# A helical minibinder against a PadR family regulator

The target was a PadR family transcriptional regulator from an Acidobacteriota bacterium, possibly a single domain of it. The structures and binding effects described here were all predicted by computation, and none was measured.

Target sequence: MRTRAFLNSELLPGTLEMLILKTLNRGPAHGYAIARHLERTSKEVLRIGESSLYPALQRLLLNGFVRAEWGESELKRRVRIYRISPLGRKHLEQQAESFARLIDAIALVMEES

Starting design: MSAIERRARRVIRIIRLLRRHGLHELATTLYTLFLLDYEEEAAEEGGEESEEIEEEIAEAFAQ

This is the structural model for those sequences.
């Protein structure tokens, strides 16, 4: 069984958006940097490809949770720099709290063993 | 034991529980969120991270 291909498909719908917001809460970043940070921090458990990353960023933009503006990469190329908005910070807090409640509820039910 | 260490041990227990019952997507999410928080807190406090705890979390998640 190939660990890397298996790991990218294990995120619940919407949790990638929460992880992106968490990353941007640390500061603005372009898309590759967001994906690389998640991969590095997760000890390479996550592999985040363009097919997952950019649709999630588009949804975050559409909902007003992030802003994007043109900037420069280290190679002096124009790239989109994303940053979390105040609405996005509130959304991140709500999503993290909802996730924690879900985890606590599941643990209570499952700890009967 | 520090607050972060206490939280890490709880996370390890829950990750093992989730994976034992086939809830891999939740385990992956919990794992990633904890490590994002752990990296941030370790950097802010300047303290040394416990390699034992990081390895135990990774073992609980990896197969």
């Amino acid at each position: 069984m190939r660990t890397r291909a298996f790991l990218n498909s294990e995120l619940l719908p919407g949790t990638l958006e929460m992880l992106i917001l968490k990353t941007l809460n640390r500061g603005p970043a372009h898309g590759y940097a967001i994906a690389r940070h998640l991969e590095r921090t997760s000890k390479e458990v996550l592999r985040i490809g363009e097919s997952s990353l950019y649709p999630a960023l588009q949804r975050l933009l559409l909902n007003g949770f992030v802003r994007a503006e043109w900037g420069e990469s280290e190679l002096k190329r124009r790239v989109r720099i994303y940053r979390i908005s105040p609405l996005g910070r509130k959304h991140l807090e709500q999503q993290a709290e909802s996730f924690a409640r879900l985890i606590d509820a599941i643990a209570l039910v499952m700890e009967e063993s | 034991m520090s607050a972060i260490e206490r939280r890490a041990r709880r996370v390890i227990r829950i990750i093992r529980l989730l994976r034992r019952h086939g809830l891999h997507e939740l385990a992956t999410t919990l794992y990633t969120l904890f490590l994002l928080d752990y990296e941030e807190e370790a950097a802010e406090e300047g303290g040394e991270e416990s390699e034992e705890i990081e390895e135990e979390i990774a073992e609980a998640f990896a197969q």

The starting design was a 63-residue, three-helix minibinder. Helix 1 lay along the target helix bearing I103, A107 and M110, with binder R10 and R13 forming salt bridges to target D104 and E111. Helix 2 supplied most of the interface, running from target L11 and L12 past F99 and L19 to K22, R40 and T41. Helix 3 reached the target loop at K43 and V45. Each trial made substitutions in the template, the best design up to that point.

1. H21Q with T32I underperformed the starting design in silico. Binder Q21 still touched target M110, and I32 kept the threonine's contacts with target L19 and L46. Neighbouring contacts slipped, including binder T29 with target T15 and binder Y31 with target S42. The larger isoleucine may have disturbed the seating of helix 2, but the substituted residues' own contacts did not explain the result.

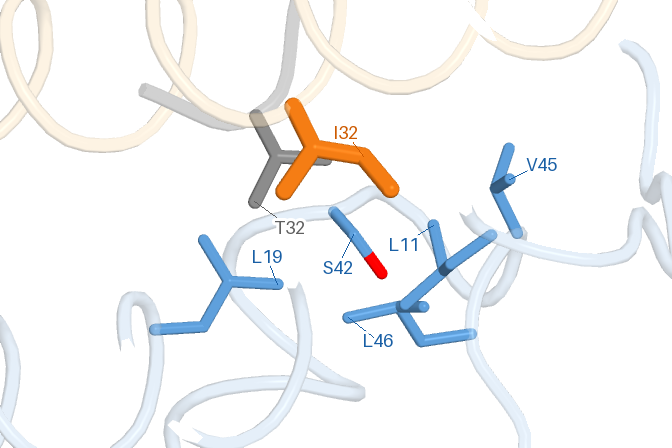
T32I beside target L19 and L46, with the old side chain gray, the new one orange and target residues blue. Only one of the repeated predictions is pictured each time, with dashes for its possible hydrogen bonds; the text follows the consensus of the predictions, so the two can differ.

2. The pair L26Y and L36M outperformed the starting design in silico and became the template. In helix 2, L26 had reached target L12 and I103; tyrosine added L102 and I106. Further along, the flexible M36 kept target K22, L38 and T41 and added T23. Fuller coverage of the target at either site, especially the hydrophobic patch under the ring, could account for the gain.

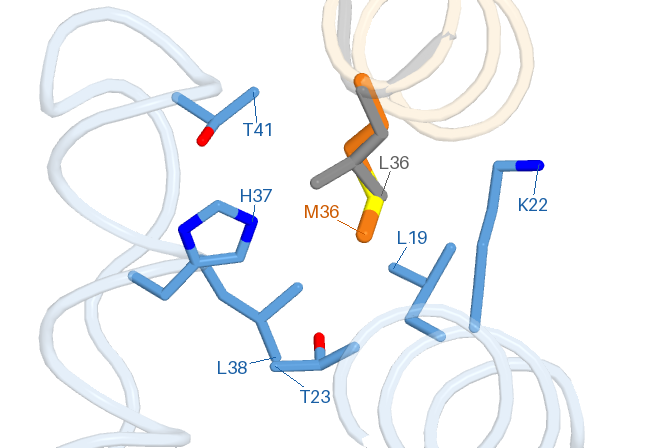
L36M among target K22, T23, L38 and T41.

3. With E25Q and E54I, the design outperformed the template in silico, and both were carried forward. Like the glutamate, Q25 lay against target E10, L11 and L12, but it also hydrogen-bonded to E10, and its backbone paired with that of L12. Removing a negative charge beside an acidic residue plausibly let helix 2 settle against this loop. In helix 3, I54 exchanged a salt bridge with target K43 for nonpolar contact with it.

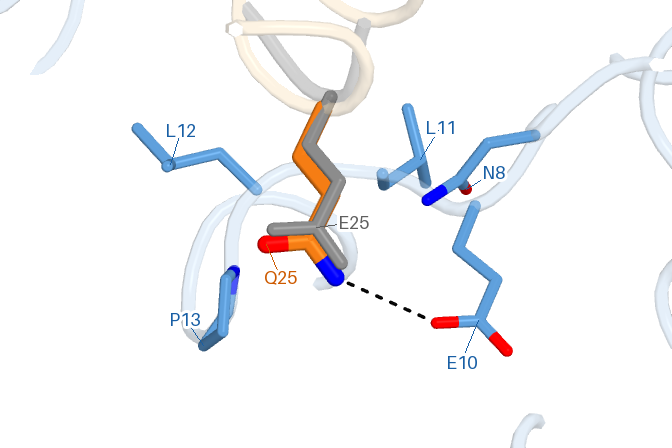
E25Q beside target E10, L11 and L12.

4. T29A and E39D together underperformed in silico. Binder T29 had hydrogen-bonded to the backbone of target L12 and rested on T15 and F99; alanine, with no hydroxyl, kept only F99. The shorter D39 preserved the salt bridge to target R40 but lost the hydrogen bond to T41. Binder Q25 also gave up both its hydrogen bonds, suggesting weaker anchoring at both ends of helix 2.

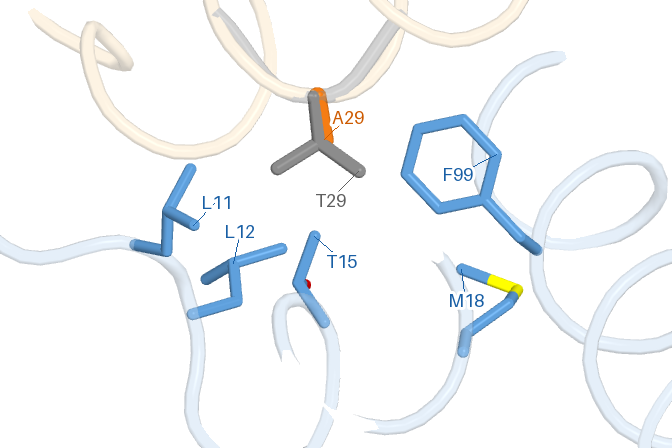
T29A near target L12, T15 and F99.

5. A design carrying L23I and I54F underperformed the template in silico. Binder I23, in the loop between the first two helices, still met target M110, and F54 still met target K43. The contacts offered no explanation for the decline.

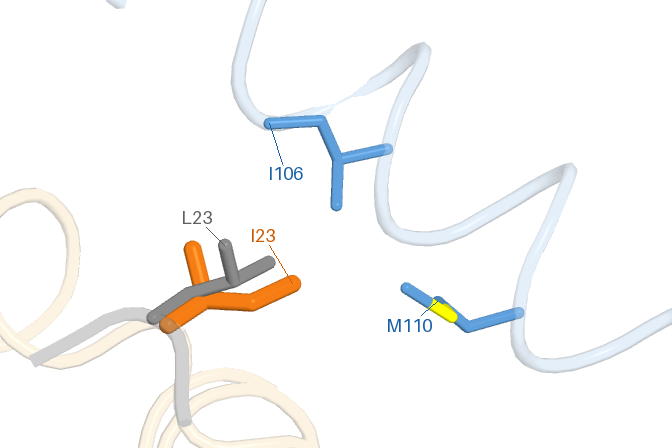
L23I beside target I106 and M110.

6. Combining L30F with L35M gave a design that underperformed in silico. The ring of F30 added target I103 to the existing contact with F99. However, M35 only grazed target T41, where leucine had sat against both T41 and S42, and the backbone bond between binder Q25 and target L12 disappeared. These losses may have outweighed anything the ring contributed.

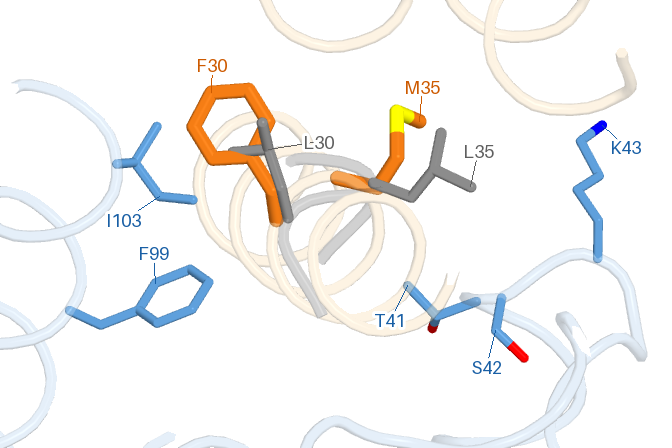
L30F and L35M with target F99, I103, T41 and S42.

7. Q25E with T29I underperformed in silico by a wide margin. Binder E25 lost target E10 and touched F6 instead, although it still made a hydrogen bond to the L12 backbone. Isoleucine at 29 kept target T15 and F99 but could not replace the threonine's hydrogen bond to L12. Binder H24 and T28 also lost contacts along target N8 to E10, consistent with a loosened hold on that loop.

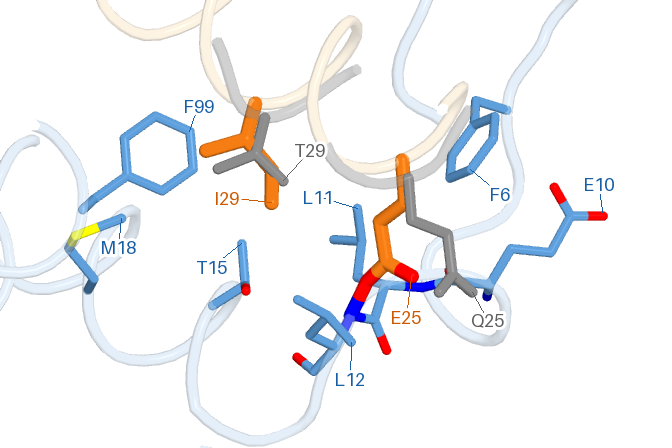
Q25E and T29I near target E10, L11, L12, T15 and F99.

8. Restoring two starting residues, through Q25E and Y26L, yielded a design that underperformed in silico. Binder E25 touched target E10 and L12 without hydrogen-bonding to either. L26 reached only target F99, leaving the patch of L12, L102, I103 and I106 that tyrosine had covered. The result suggested that at least one of these positions had contributed to the earlier gains.

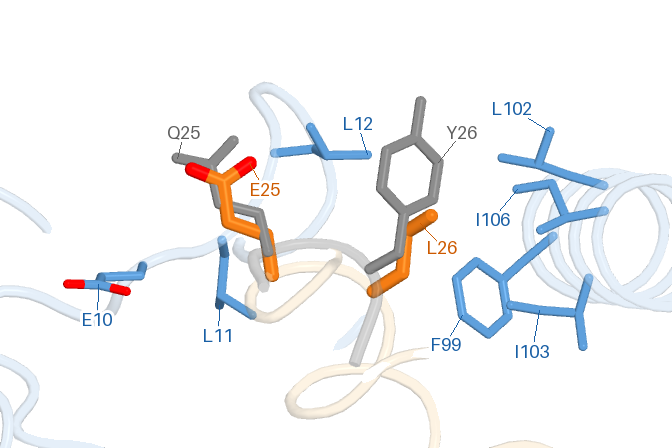
Q25E and Y26L with target E10, L12, F99, L102, I103 and I106.

9. The I14W and E39T design fell far behind, underperforming the template in silico. In helix 1, isoleucine had fitted against target I103 and A107; tryptophan instead met A100, I103 and D104. The binder shifted, and its R10 lost the salt bridge to target D104. T39 made no stable contact, giving up target R40 and T41. An oversized ring, a missing polar anchor or both could have caused the move.

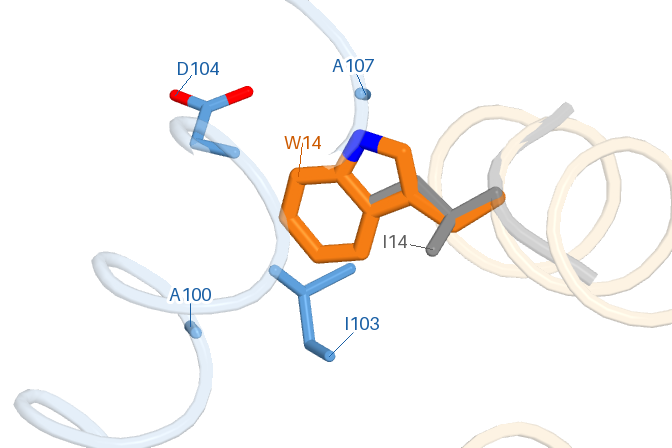
I14W near target A100, I103, D104 and A107, with the old binder overlaid on the new pose.

10. R13Q with L17I performed about as well as the template in silico and was not adopted. Binder Q13 replaced the salt bridge to target E111 with a hydrogen bond, while I17 kept target M110 and traded A107 for E111. This part of helix 1 appeared to tolerate modest changes that preserved polar or nonpolar character.

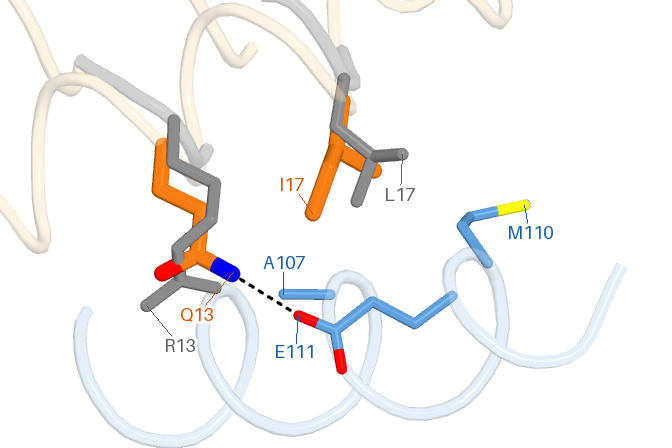
L17I and R13Q beside target A107, M110 and E111.

11. Pairing T29I with E39W produced a design that heavily underperformed in silico. Again I29 kept target T15 and F99 but lacked the hydrogen bond to L12, and binder Q25 lost its bond to target E10. W39 found no lasting partner in place of target R40 and T41. Hydrophobic bulk seemed a poor substitute for these polar interactions, though neither substitution was tested alone.

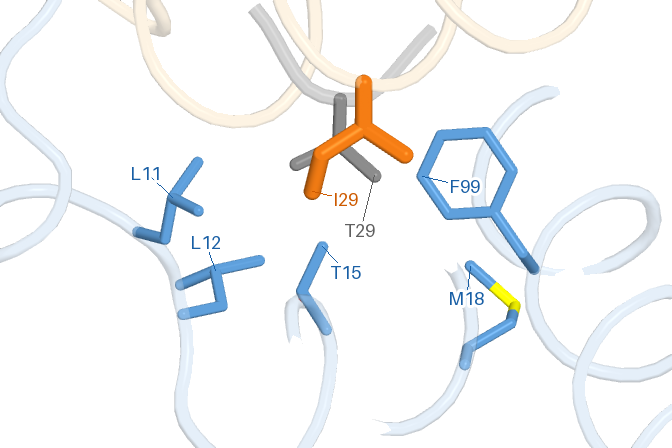
T29I near target L12, T15 and F99.

12. Y26F and L35Y underperformed the template in silico, and the gap was large. Binder F26 retained all of tyrosine's partners, while Y35 kept target T41 but traded S42 for K43. Binder Q25 lost its hydrogen bonds to the target loop. The larger residue at 35 may have unsettled helix 2, although a role for the missing hydroxyl at 26 could not be excluded.

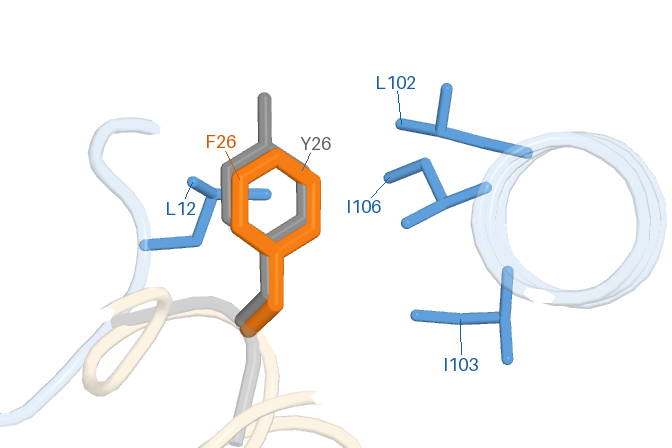
Y26F against target L12, L102, I103 and I106.

13. With Q25L and Y26L, the design sharply underperformed in silico. Binder L25 left target E10 and L12 for F6, L11 and L46, and L26 reached only target F99 and I103. The pose shifted, taking binder I14 and L17 away from contacts on the target helix. Since trial 8 differed only in having glutamate at 25 and declined less, leucine appeared especially ill suited to this polar site.

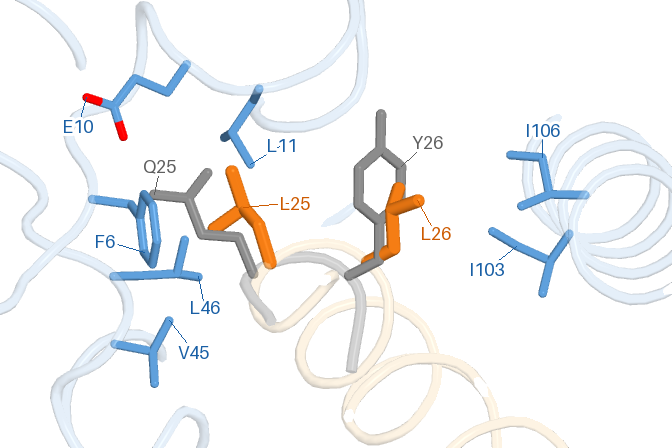
Q25L and Y26L near target F6, E10, L11, L46 and I103, with the old binder overlaid on the new pose.

14. L30Y with A58Y outperformed the template in silico and replaced it. Binder Y30 added target I103 to F99. In helix 3, where alanine had made no stable contact, Y58 lay against target K43 and V45, whose nonpolar carbons suit an aromatic face. Phenylalanine at 30 had reached the same partners in trial 6, in a design that declined, so the gain could not be assigned to that ring alone.

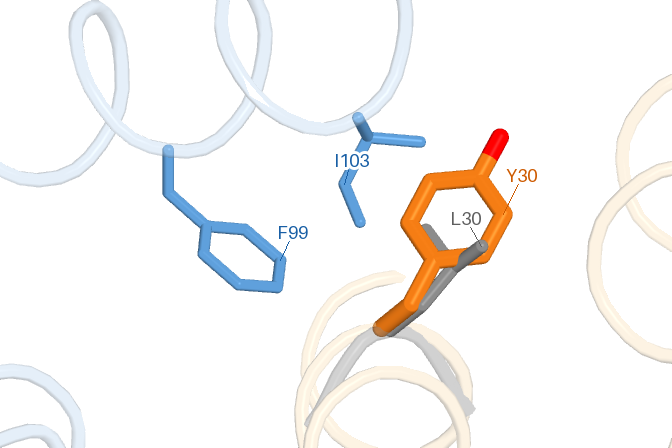
L30Y against target F99 and I103.

15. The Q25L and T32W design greatly underperformed the new template in silico. Tryptophan kept target L19 and L46, added L38, T41 and S42, and hydrogen-bonded to T41. Yet L25 lost target E10 and the backbone bond to L12, and the binder shifted, separating its I14 from target I103. A wider footprint at one position evidently did not compensate for the disruption elsewhere.

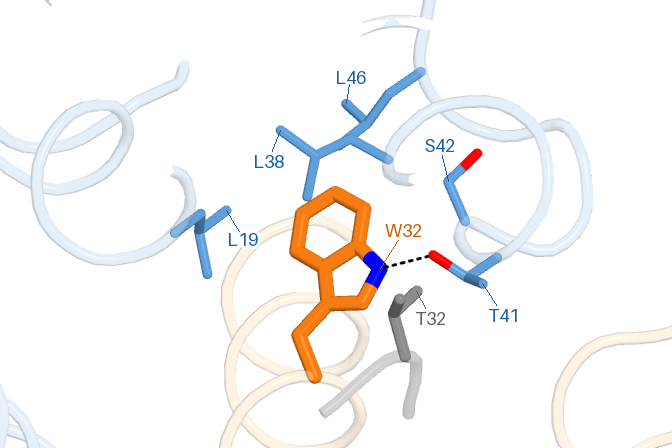
T32W among target L19, L38, T41, S42 and L46, with the old binder overlaid on the new pose.

16. Y26R together with D37E underperformed in silico. Arginine retained only target L12, losing L102, I103 and I106, as might be expected of a charged group on a hydrophobic patch. Binder E37 still touched target K22 but no longer formed the aspartate's salt bridge, suggesting that length mattered as well as charge.

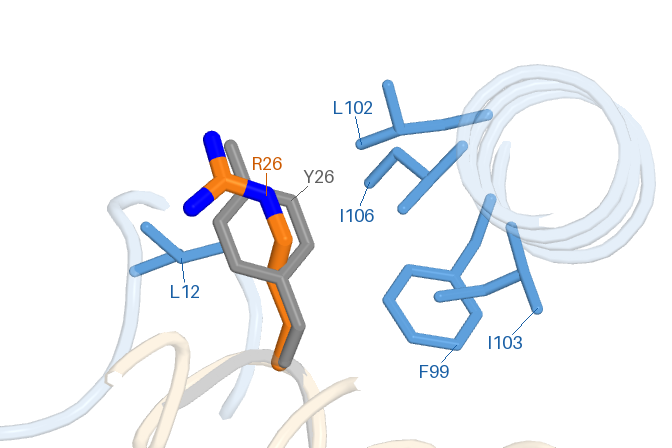
Y26R near target L12, L102, I103 and I106.

17. H21Y with Y31N underperformed in silico by a large margin. Binder Y21 kept the contact with target M110. Y31 had hydrogen-bonded to the backbone of target S42 and lain against S42 and V45, whereas the short asparagine only brushed V45. Binder R19 and H24 lost target N8, and binder E40 lost its salt bridge to target K22. Removing the ring at 31 was a plausible cause, though not an isolated one.

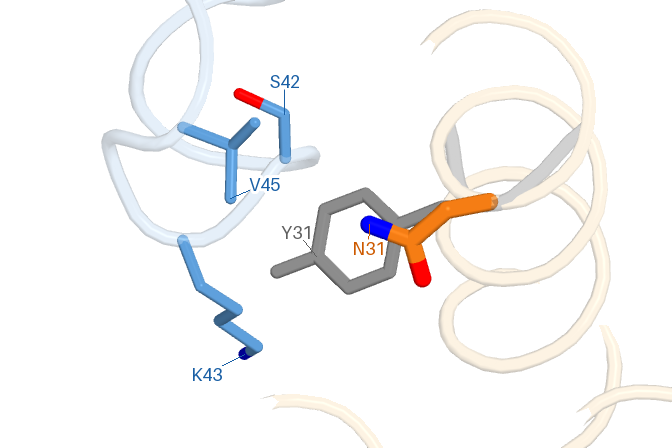
Y31N beside target S42, K43 and V45.

The best design overall came from trial 14 and carried E25Q, L26Y, L30Y, L36M, E54I and A58Y. It far outperformed the starting design in silico, and its interface was predicted with confidence.

Final design: MSAIERRARRVIRIIRLLRRHGLHQYATTYYTLFLMDYEEEAAEEGGEESEEIIEEIYEAFAQ

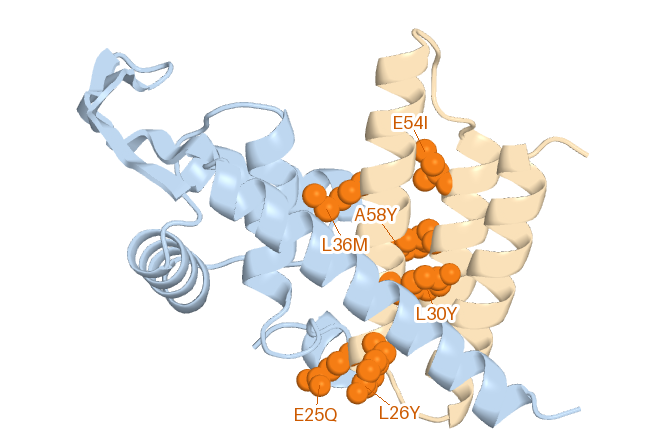
The final complex, with the target pale blue, the binder pale orange and side chains that differ from the start as orange spheres.

The predictions favored a binder whose second helix combined hydrophobic coverage with polar anchors at both ends, although paired substitutions left most individual contributions uncertain. At one end, binder Q25 and T29 held the backbone of target L12. At the other, binder D37 and E40 paired with target K22, and binder E39 engaged target R40 and T41. Between them, the favored residues were tyrosine at 26 and 30 for the patch spanning target F99 to I106, tyrosine at 31 for target S42 and V45, compact threonine at 32, and leucine or methionine at 33, 35 and 36 in the order L33, L35, M36. Binder I14 against target I103 and A107, and binder I54 and Y58 at the target's K43 loop, supported the flanks.

The predictions disfavored designs with an acid or leucine at 25, leucine or arginine at 26, no hydroxyl at 29, a small residue at 31, or anything tried in place of glutamate at 39. Tryptophan at 14 or 32 accompanied shifted poses and large predicted losses. Added bulk was favored only where the binder also kept its seating on the target.